Researcher: The target is trans-aconitate 2-methyltransferase from Actinomycetes: MPGHLDLLPALVARVRPGGVLALTVPGNFGEPSHTLRREIAGQPRYAAHLEGIASPSSHDPGDYLRVLTGAGCVVDAWETTYLHVLDPDGEDTDPVFTWVSATGARPTLQALPEGLREDFAAEFRATLREAYPRTGAGVVLPFRRVFAVARRAQDEGERIP

The starting minibinder is: SKNGEPPDVLIVVQSGEGVMIREMTFKELIELIGIPSSDRDFRDRMERLMMKFLAELIRLLNQ

The two are predicted to dock like this:
Amino acid sequence: MPGHLDLLPALVARVRPGGVLALTVPGNFGEPSHTLRREIAGQPRYAAHLEGIASPSSHDPGDYLRVLTGAGCVVDAWETTYLHVLDPDGEDTDPVFTWVSATGARPTLQALPEGLREDFAAEFRATLREAYPRTGAGVVLPFRRVFAVARRAQDEGERIP
Amino acid sequence: SKNGEPPDVLIVVQSGEGVMIREMTFKELIELIGIPSSDRDFRDRMERLMMKFLAELIRLLNQ
Repeated sequence: MPGHLDLLPALVARVRPGGVLALTVPGNFGEPSHTLRREIAGQPRYAAHLEGIASPSSHDPGDYLRVLTGAGCVVDAWETTYLHVLDPDGEDTDPVFTWVSATGARPTLQALPEGLREDFAAEFRATLREAYPRTGAGVVLPFRRVFAVARRAQDEGERIP
Repeated sequence: SKNGEPPDVLIVVQSGEGVMIREMTFKELIELIGIPSSDRDFRDRMERLMMKFLAELIRLLNQ
């Protein structure tokens, strides 16, 4: 929803004129945890099973600023990257895989037949270990989010659907 | 909205688990973040409150 820029004017219209729309979306789809999944998923044997699986992308704070300003708002937009420190005790060989298999990679894993799922998971685990090596604190997984706060104009909101 | 009126504040949080939408009045927002309702420069304080609220929400989402 808020990841689709063309839907933002409709969200603004839901707020009282003079009111506030505050939104935040994930913006980490350029991380290896997502790009490596998409690269592996692109192999012909996997891709045949993954038609219809959403491939989300990120917009930048400037995109939100532009669209929401065009909808009659005064806008503050920004991004923050949070560093998740996974498995500090060293109990999981593949803490990034554990994380993403429950979240962003779950639809891909669930769409694959069991044998292909095991092959996919094995390859994905190996590439994630290389991209996110263990450090002294644990395994660091960056997580970018995009934010915008938009104040709807008193005079324009009801005339623009 | 409780009575069909558009809300003062619409908060939309998209995550890997879906979308959370929260509607509230300005009064409810002020009470949620714990700032006294007697503030008189509401516009400037509303901006500061929203930025503080979103920062708090982000910290909670990343725990």

How does it sit?

Modeller: Structures and binding outcomes here are all computer predictions, not measurements. The binder's first strand pairs with target Val20, Ala22 and Thr24, while its second helix lies against target Phe147 and Arg151.

Researcher: Take binder proline 6 to glutamate, leucine 10 to valine and asparagine 62 to phenylalanine. The originals touch target Arg16, Val15 and Leu21, and (faintly) Phe143, respectively. Would this mutant bind better?

Modeller: No, worse, by prediction, so the start stays. Glu6 and Val10 keep those contacts, Phe62 finds none, and binder Glu47 loses its salt bridge to target Arg151. No single substitution can be blamed.

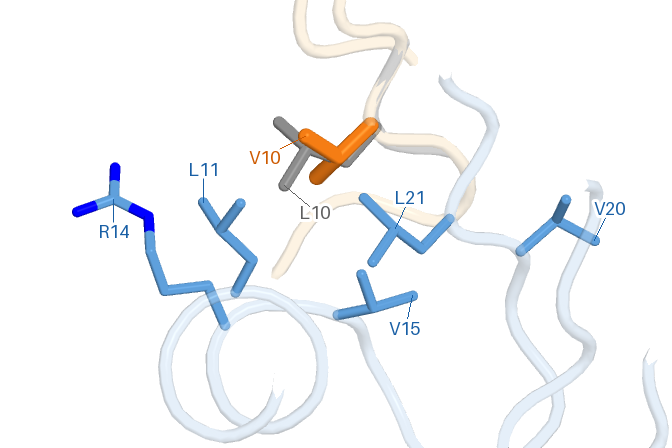
Leucine 10 to valine near target Val15 and Leu21, with the old side chain gray, the new orange and the target blue. These views use one predicted model apiece and draw its polar contacts as dashes; only those that persist from model to model count as bonds in the text.

Researcher: Phenylalanine 26, in the first helix, rests on target Val20. Does changing it to glutamate loosen the hold?

Modeller: No, the modelled hold is far firmer, making this the incumbent. Glu26 only grazes target Arg16, but the pose shifts: binder Phe42 reaches target Val149, and binder Arg43 forms a salt bridge with target Asp76. That reseating probably explains the gain.

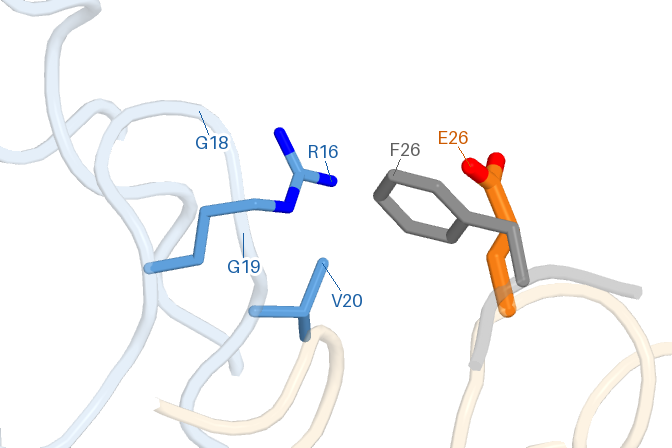
Phenylalanine 26 to glutamate near target Arg16 and Val20.

Researcher: Leucine 10, on the pairing strand, now contacts target Arg14 and Leu21. What is the net effect of phenylalanine there?

Modeller: None is predicted. The ring adds target Val15, but the unchanged backbone pairing may matter more.

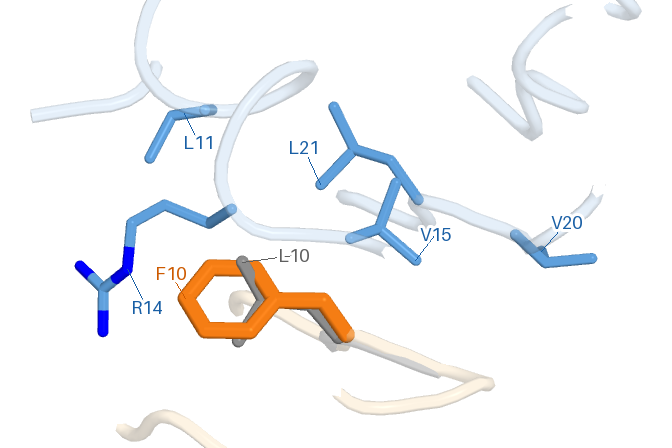
Leucine 10 to phenylalanine beside target Arg14, Val15 and Leu21.

Researcher: Aspartate 39, in the second helix, has no stable target partner. Does glutamate strengthen or weaken binding?

Modeller: Neither, in the prediction. The longer acid finds no partner either.

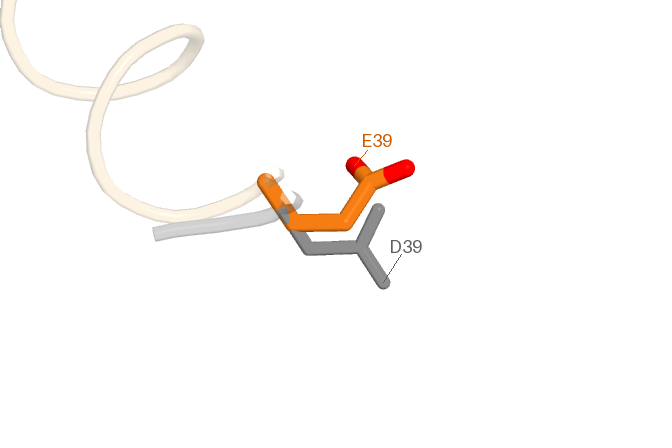
Aspartate 39 to glutamate, with no target residue close enough to draw.

Researcher: Loop asparagine 3 also lacks steady contact. Does serine do anything?

Modeller: Not really; it is computed as neutral, presumably because serine also stays off the target.

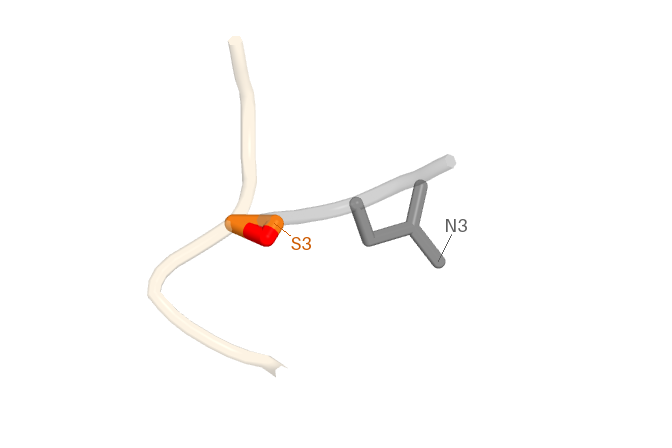
Asparagine 3 to serine, with no target residue nearby.

Researcher: Loop glutamate 17 just brushes target Ala54. Would tryptophan give me a better binder?

Modeller: No, a predicted equivalent. Trp17 settles against target Gly104 and Pro107, yet the added contact brings no evident benefit.

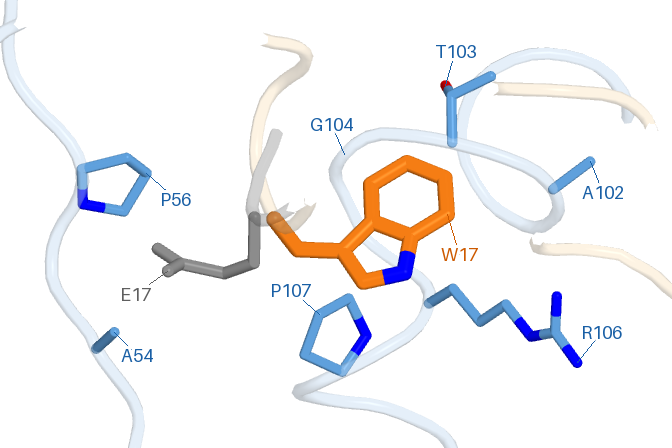
Glutamate 17 to tryptophan near target Gly104 and Pro107.

Researcher: Strand valine 13 leans on target Thr24. Does isoleucine reduce the hold?

Modeller: The modelled hold is unaffected. Isoleucine, similarly branched and nonpolar, makes the same contact.

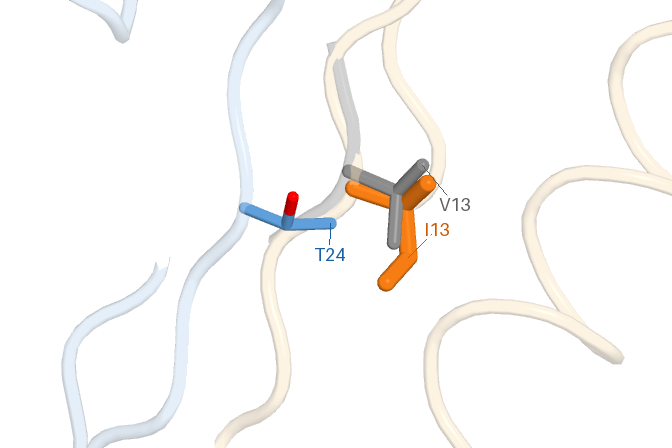
Valine 13 to isoleucine beside target Thr24.

Researcher: Combine asparagine 3 to serine, glutamine 14 to aspartate and glutamate 26 back to phenylalanine. Binder Gln14 lies against target Pro2, Val25 and Pro26, and hydrogen-bonds to the target Gly3 backbone. What is the net effect?

Modeller: A large predicted loss. Asp14 drops the Gly3 bond, Phe26 returns to target Val20, and the shifted pose loses target Asp76 and Val149. The reversion is the likeliest cause, given its earlier solo result.

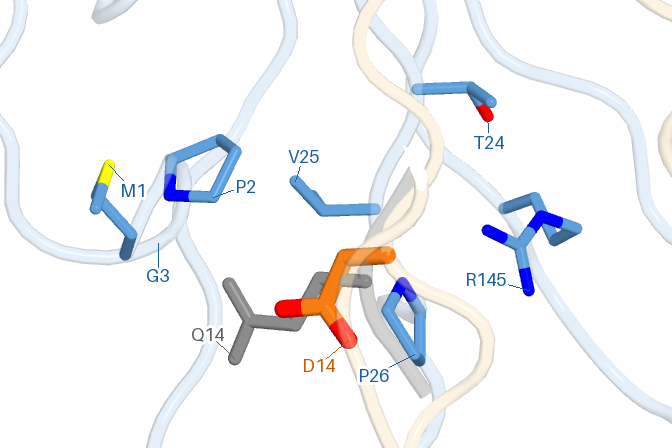
Glutamine 14 to aspartate near target Pro2, Gly3 and Pro26.

Researcher: Glutamate 23, on the second strand, forms a salt bridge with target Arg14. Is glutamine stronger or weaker?

Modeller: Predicted binding stays about the same. Gln23 hardly reaches that arginine, but a new bridge from binder Glu5 to target Arg16 may compensate.

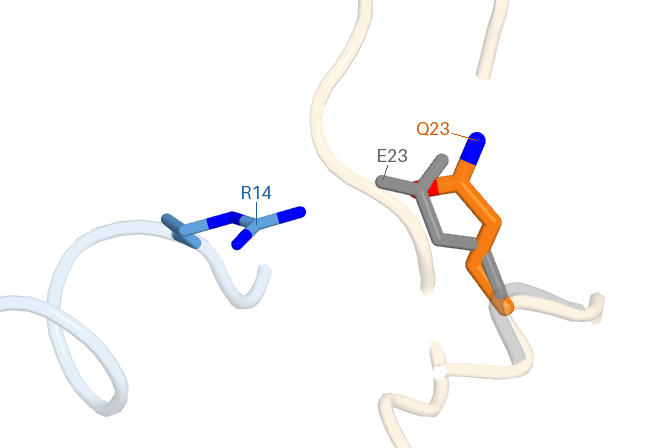
Glutamate 23 to glutamine beside target Arg14.

Researcher: Now take glutamine 14 to aspartate, methionine 51 to tyrosine and leucine 61 to tryptophan. In the second helix, Met51 contacts target Tyr82, Arg145 and Phe147, while Leu61 skims target Arg106. Does this do anything?

Modeller: Yes, it strengthens predicted binding and becomes the incumbent. Tyr51 keeps Tyr82 and hydrogen-bonds to target His84. Trp61 lies against Arg106 and bonds to it and the target Ala102 backbone, while Asp14 again loses target Gly3. Aromatics able to hydrogen-bond plausibly suit these partly polar surfaces, but no substitution is isolated.

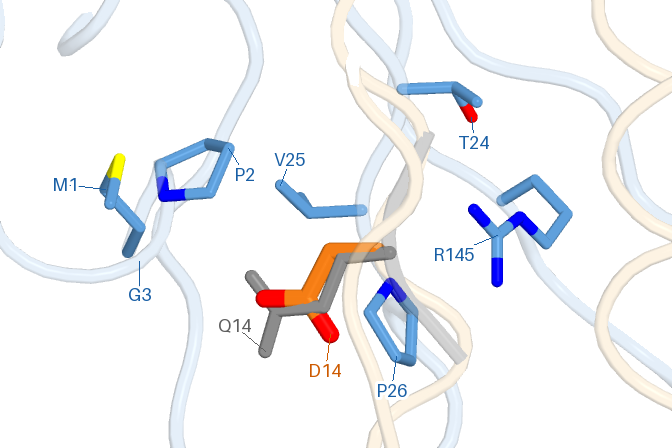
Glutamine 14 to aspartate near target Gly3, Val25 and Arg145.

Researcher: Glutamate 47, in that helix, hydrogen-bonds to target Trp78, Thr80 and Tyr82. Would glutamine make a better binder?

Modeller: No, an equivalent one in the model. Gln47 keeps those bonds, suggesting that hydrogen bonding matters more than charge.

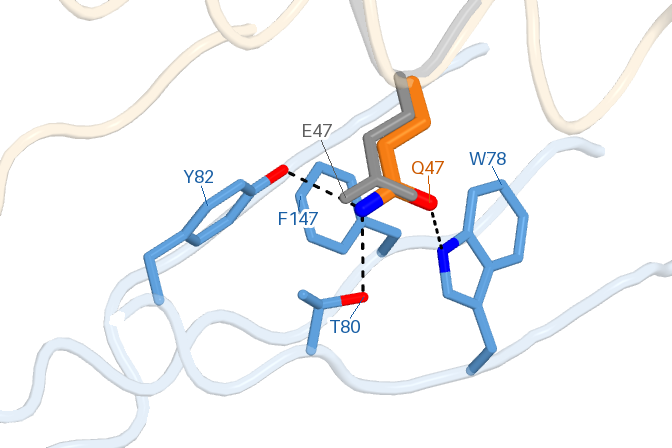
Glutamate 47 to glutamine among target Trp78, Thr80, Tyr82 and Phe147.

Researcher: Glutamate 17 now touches target Thr103 and bonds to the target Gly104 backbone. Does glutamine weaken the hold?

Modeller: No change is predicted. Gln17 retains the packing without the bond, which therefore seems dispensable.

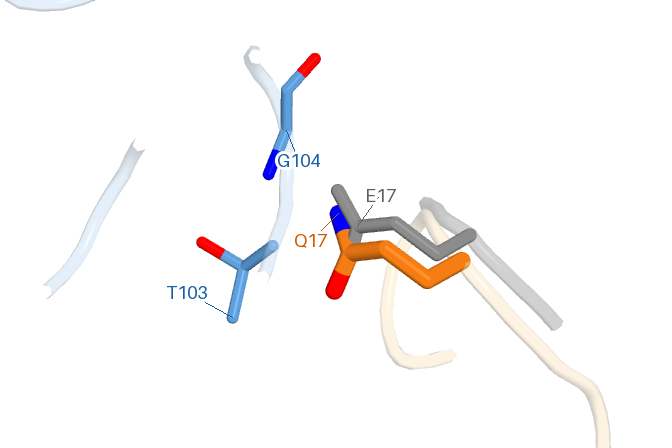
Glutamate 17 to glutamine beside target Thr103 and Gly104.

Researcher: What is the net effect of glutamate 17 to isoleucine, alanine 55 to lysine and tryptophan 61 to leucine? Ala55 has no steady contact; Trp61 holds target Ala102 and Arg106.

Modeller: No net effect is computed. Ile17 adds target Pro107, Lys55 stays free, and Leu61 keeps only its backbone bond to Arg106. Binder Asn62 picks up bonds to Ala102 and Arg106, perhaps covering for the tryptophan.

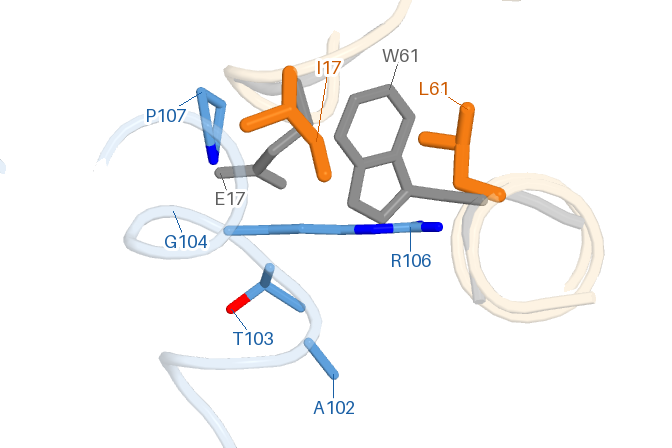
Glutamate 17 to isoleucine and tryptophan 61 to leucine near target Ala102, Arg106 and Pro107.

Researcher: Loop proline 7 makes a backbone bond with target Arg16. Does isoleucine strengthen or weaken binding?

Modeller: Neither, by prediction. Unlike proline, isoleucine has a backbone NH, and it adds a bond and packing with target Arg14. Binder Leu10 loses that arginine, possibly offsetting this.

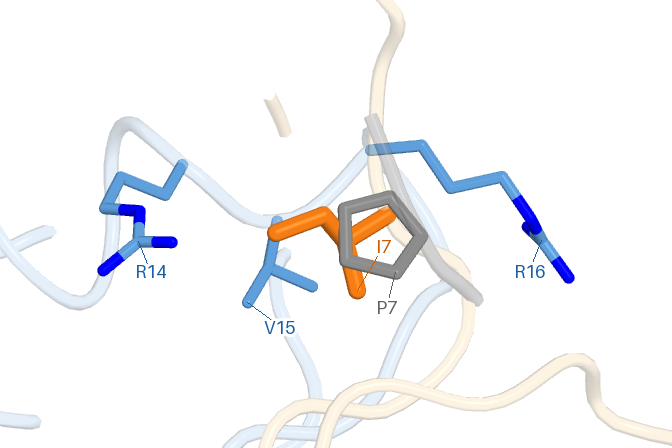
Proline 7 to isoleucine near target Arg14 and Arg16.

Researcher: Asparagine 62, at the helix end, lightly touches target Ala102, Thr103 and Arg106. Does tryptophan do anything?

Modeller: Not really, according to the model. It nestles against target Trp99 and Ala102; the contacts don't explain why nothing is gained.

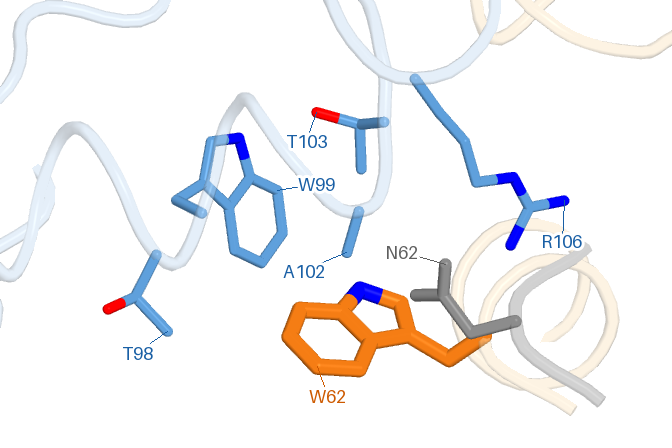
Asparagine 62 to tryptophan near target Trp99 and Ala102.

Researcher: Consider valine 13 to lysine, arginine 43 to tyrosine and glutamate 47 to lysine. The originals engage target Thr24, Asp76 and Trp78, and the patch around Thr80, respectively. Would that bind better?

Modeller: No, it is predicted to be far worse. The pose is different, and none of the new residues keeps steady contact. Removing the salt bridge and hydrogen-bond network together may unseat the helix, though individual blame is unclear.

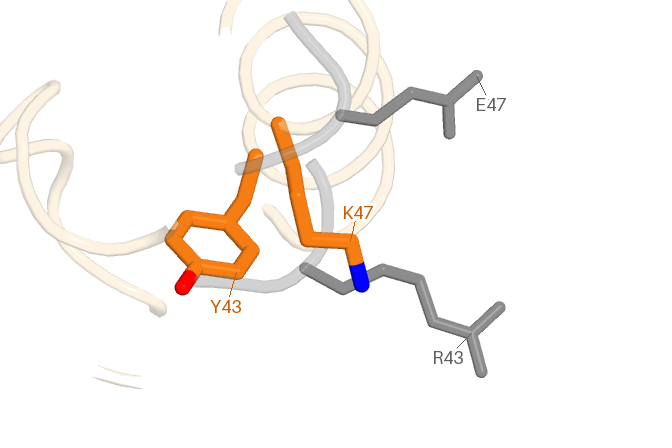
Glutamate 47 to lysine and arginine 43 to tyrosine, with the old binder overlaid on the new pose and no target residue nearby.

Researcher: Strand valine 12 contacts target Pro2 and Leu11. Does threonine reduce the hold?

Modeller: The predicted hold is unaffected. That packing goes, but backbone bonds to target Ala22 and Thr24 remain and apparently suffice.

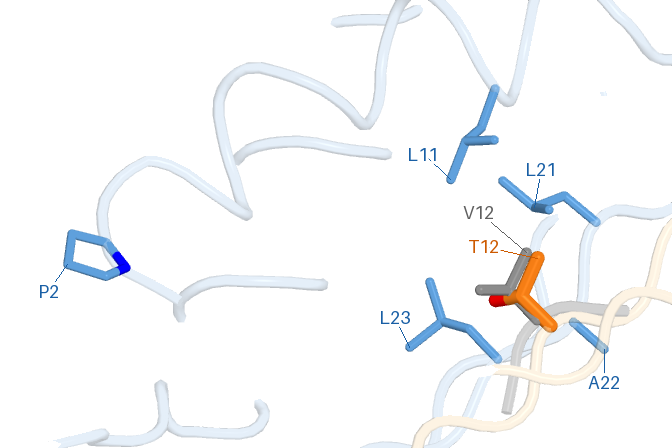
Valine 12 to threonine near target Pro2, Leu11 and Ala22.

Researcher: Phenylalanine 42, in the second helix, rests on target Val149. What is the net effect of valine?

Modeller: None is predicted. Valine loses the contact, so this ring probably contributes little alone.

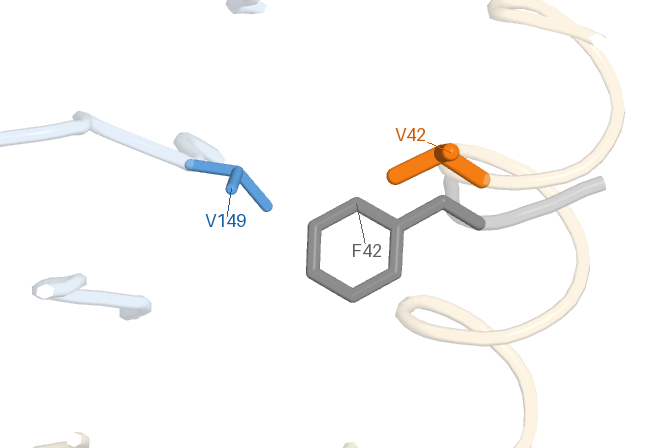
Phenylalanine 42 to valine near target Val149.

Researcher: Which design is best overall?

Modeller: The incumbent, carrying Asp14, Glu26, Tyr51 and Trp61. It is predicted to bind far better than the start, with a confidently modelled interface: SKNGEPPDVLIVVDSGEGVMIREMTEKELIELIGIPSSDRDFRDRMERLMYKFLAELIRLWNQ

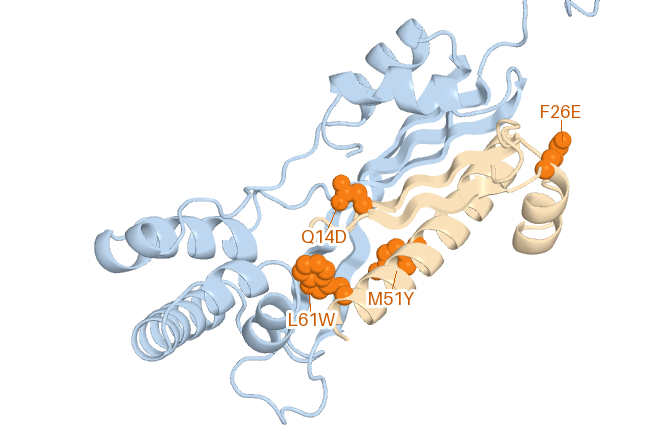
The final complex, target pale blue and binder pale orange, with side chains changed from the start as orange spheres.

Researcher: What does this target want?

Modeller: The predictions favor backbone pairing from binder positions 8, 10, 12 and 14 along target Val20 to Thr24, with some freedom in the side chains. Beside it, they favor a helix offering Arg43 to target Asp76, glutamate or glutamine at 47 to target Trp78, Thr80 and Tyr82, and nonpolar Met46 and Met50 to target Val149 and Phe147. Tyr51 and Trp61 help as part of a set with Asp14, although Trp61 seems replaceable.

Glutamate at 26 is the clearest single gain. Avoid phenylalanine there, and avoid combining lysines at 13 and 47 with loss of Arg43. Extra bulk at 10, 17 or 62 adds contacts without improving predicted binding.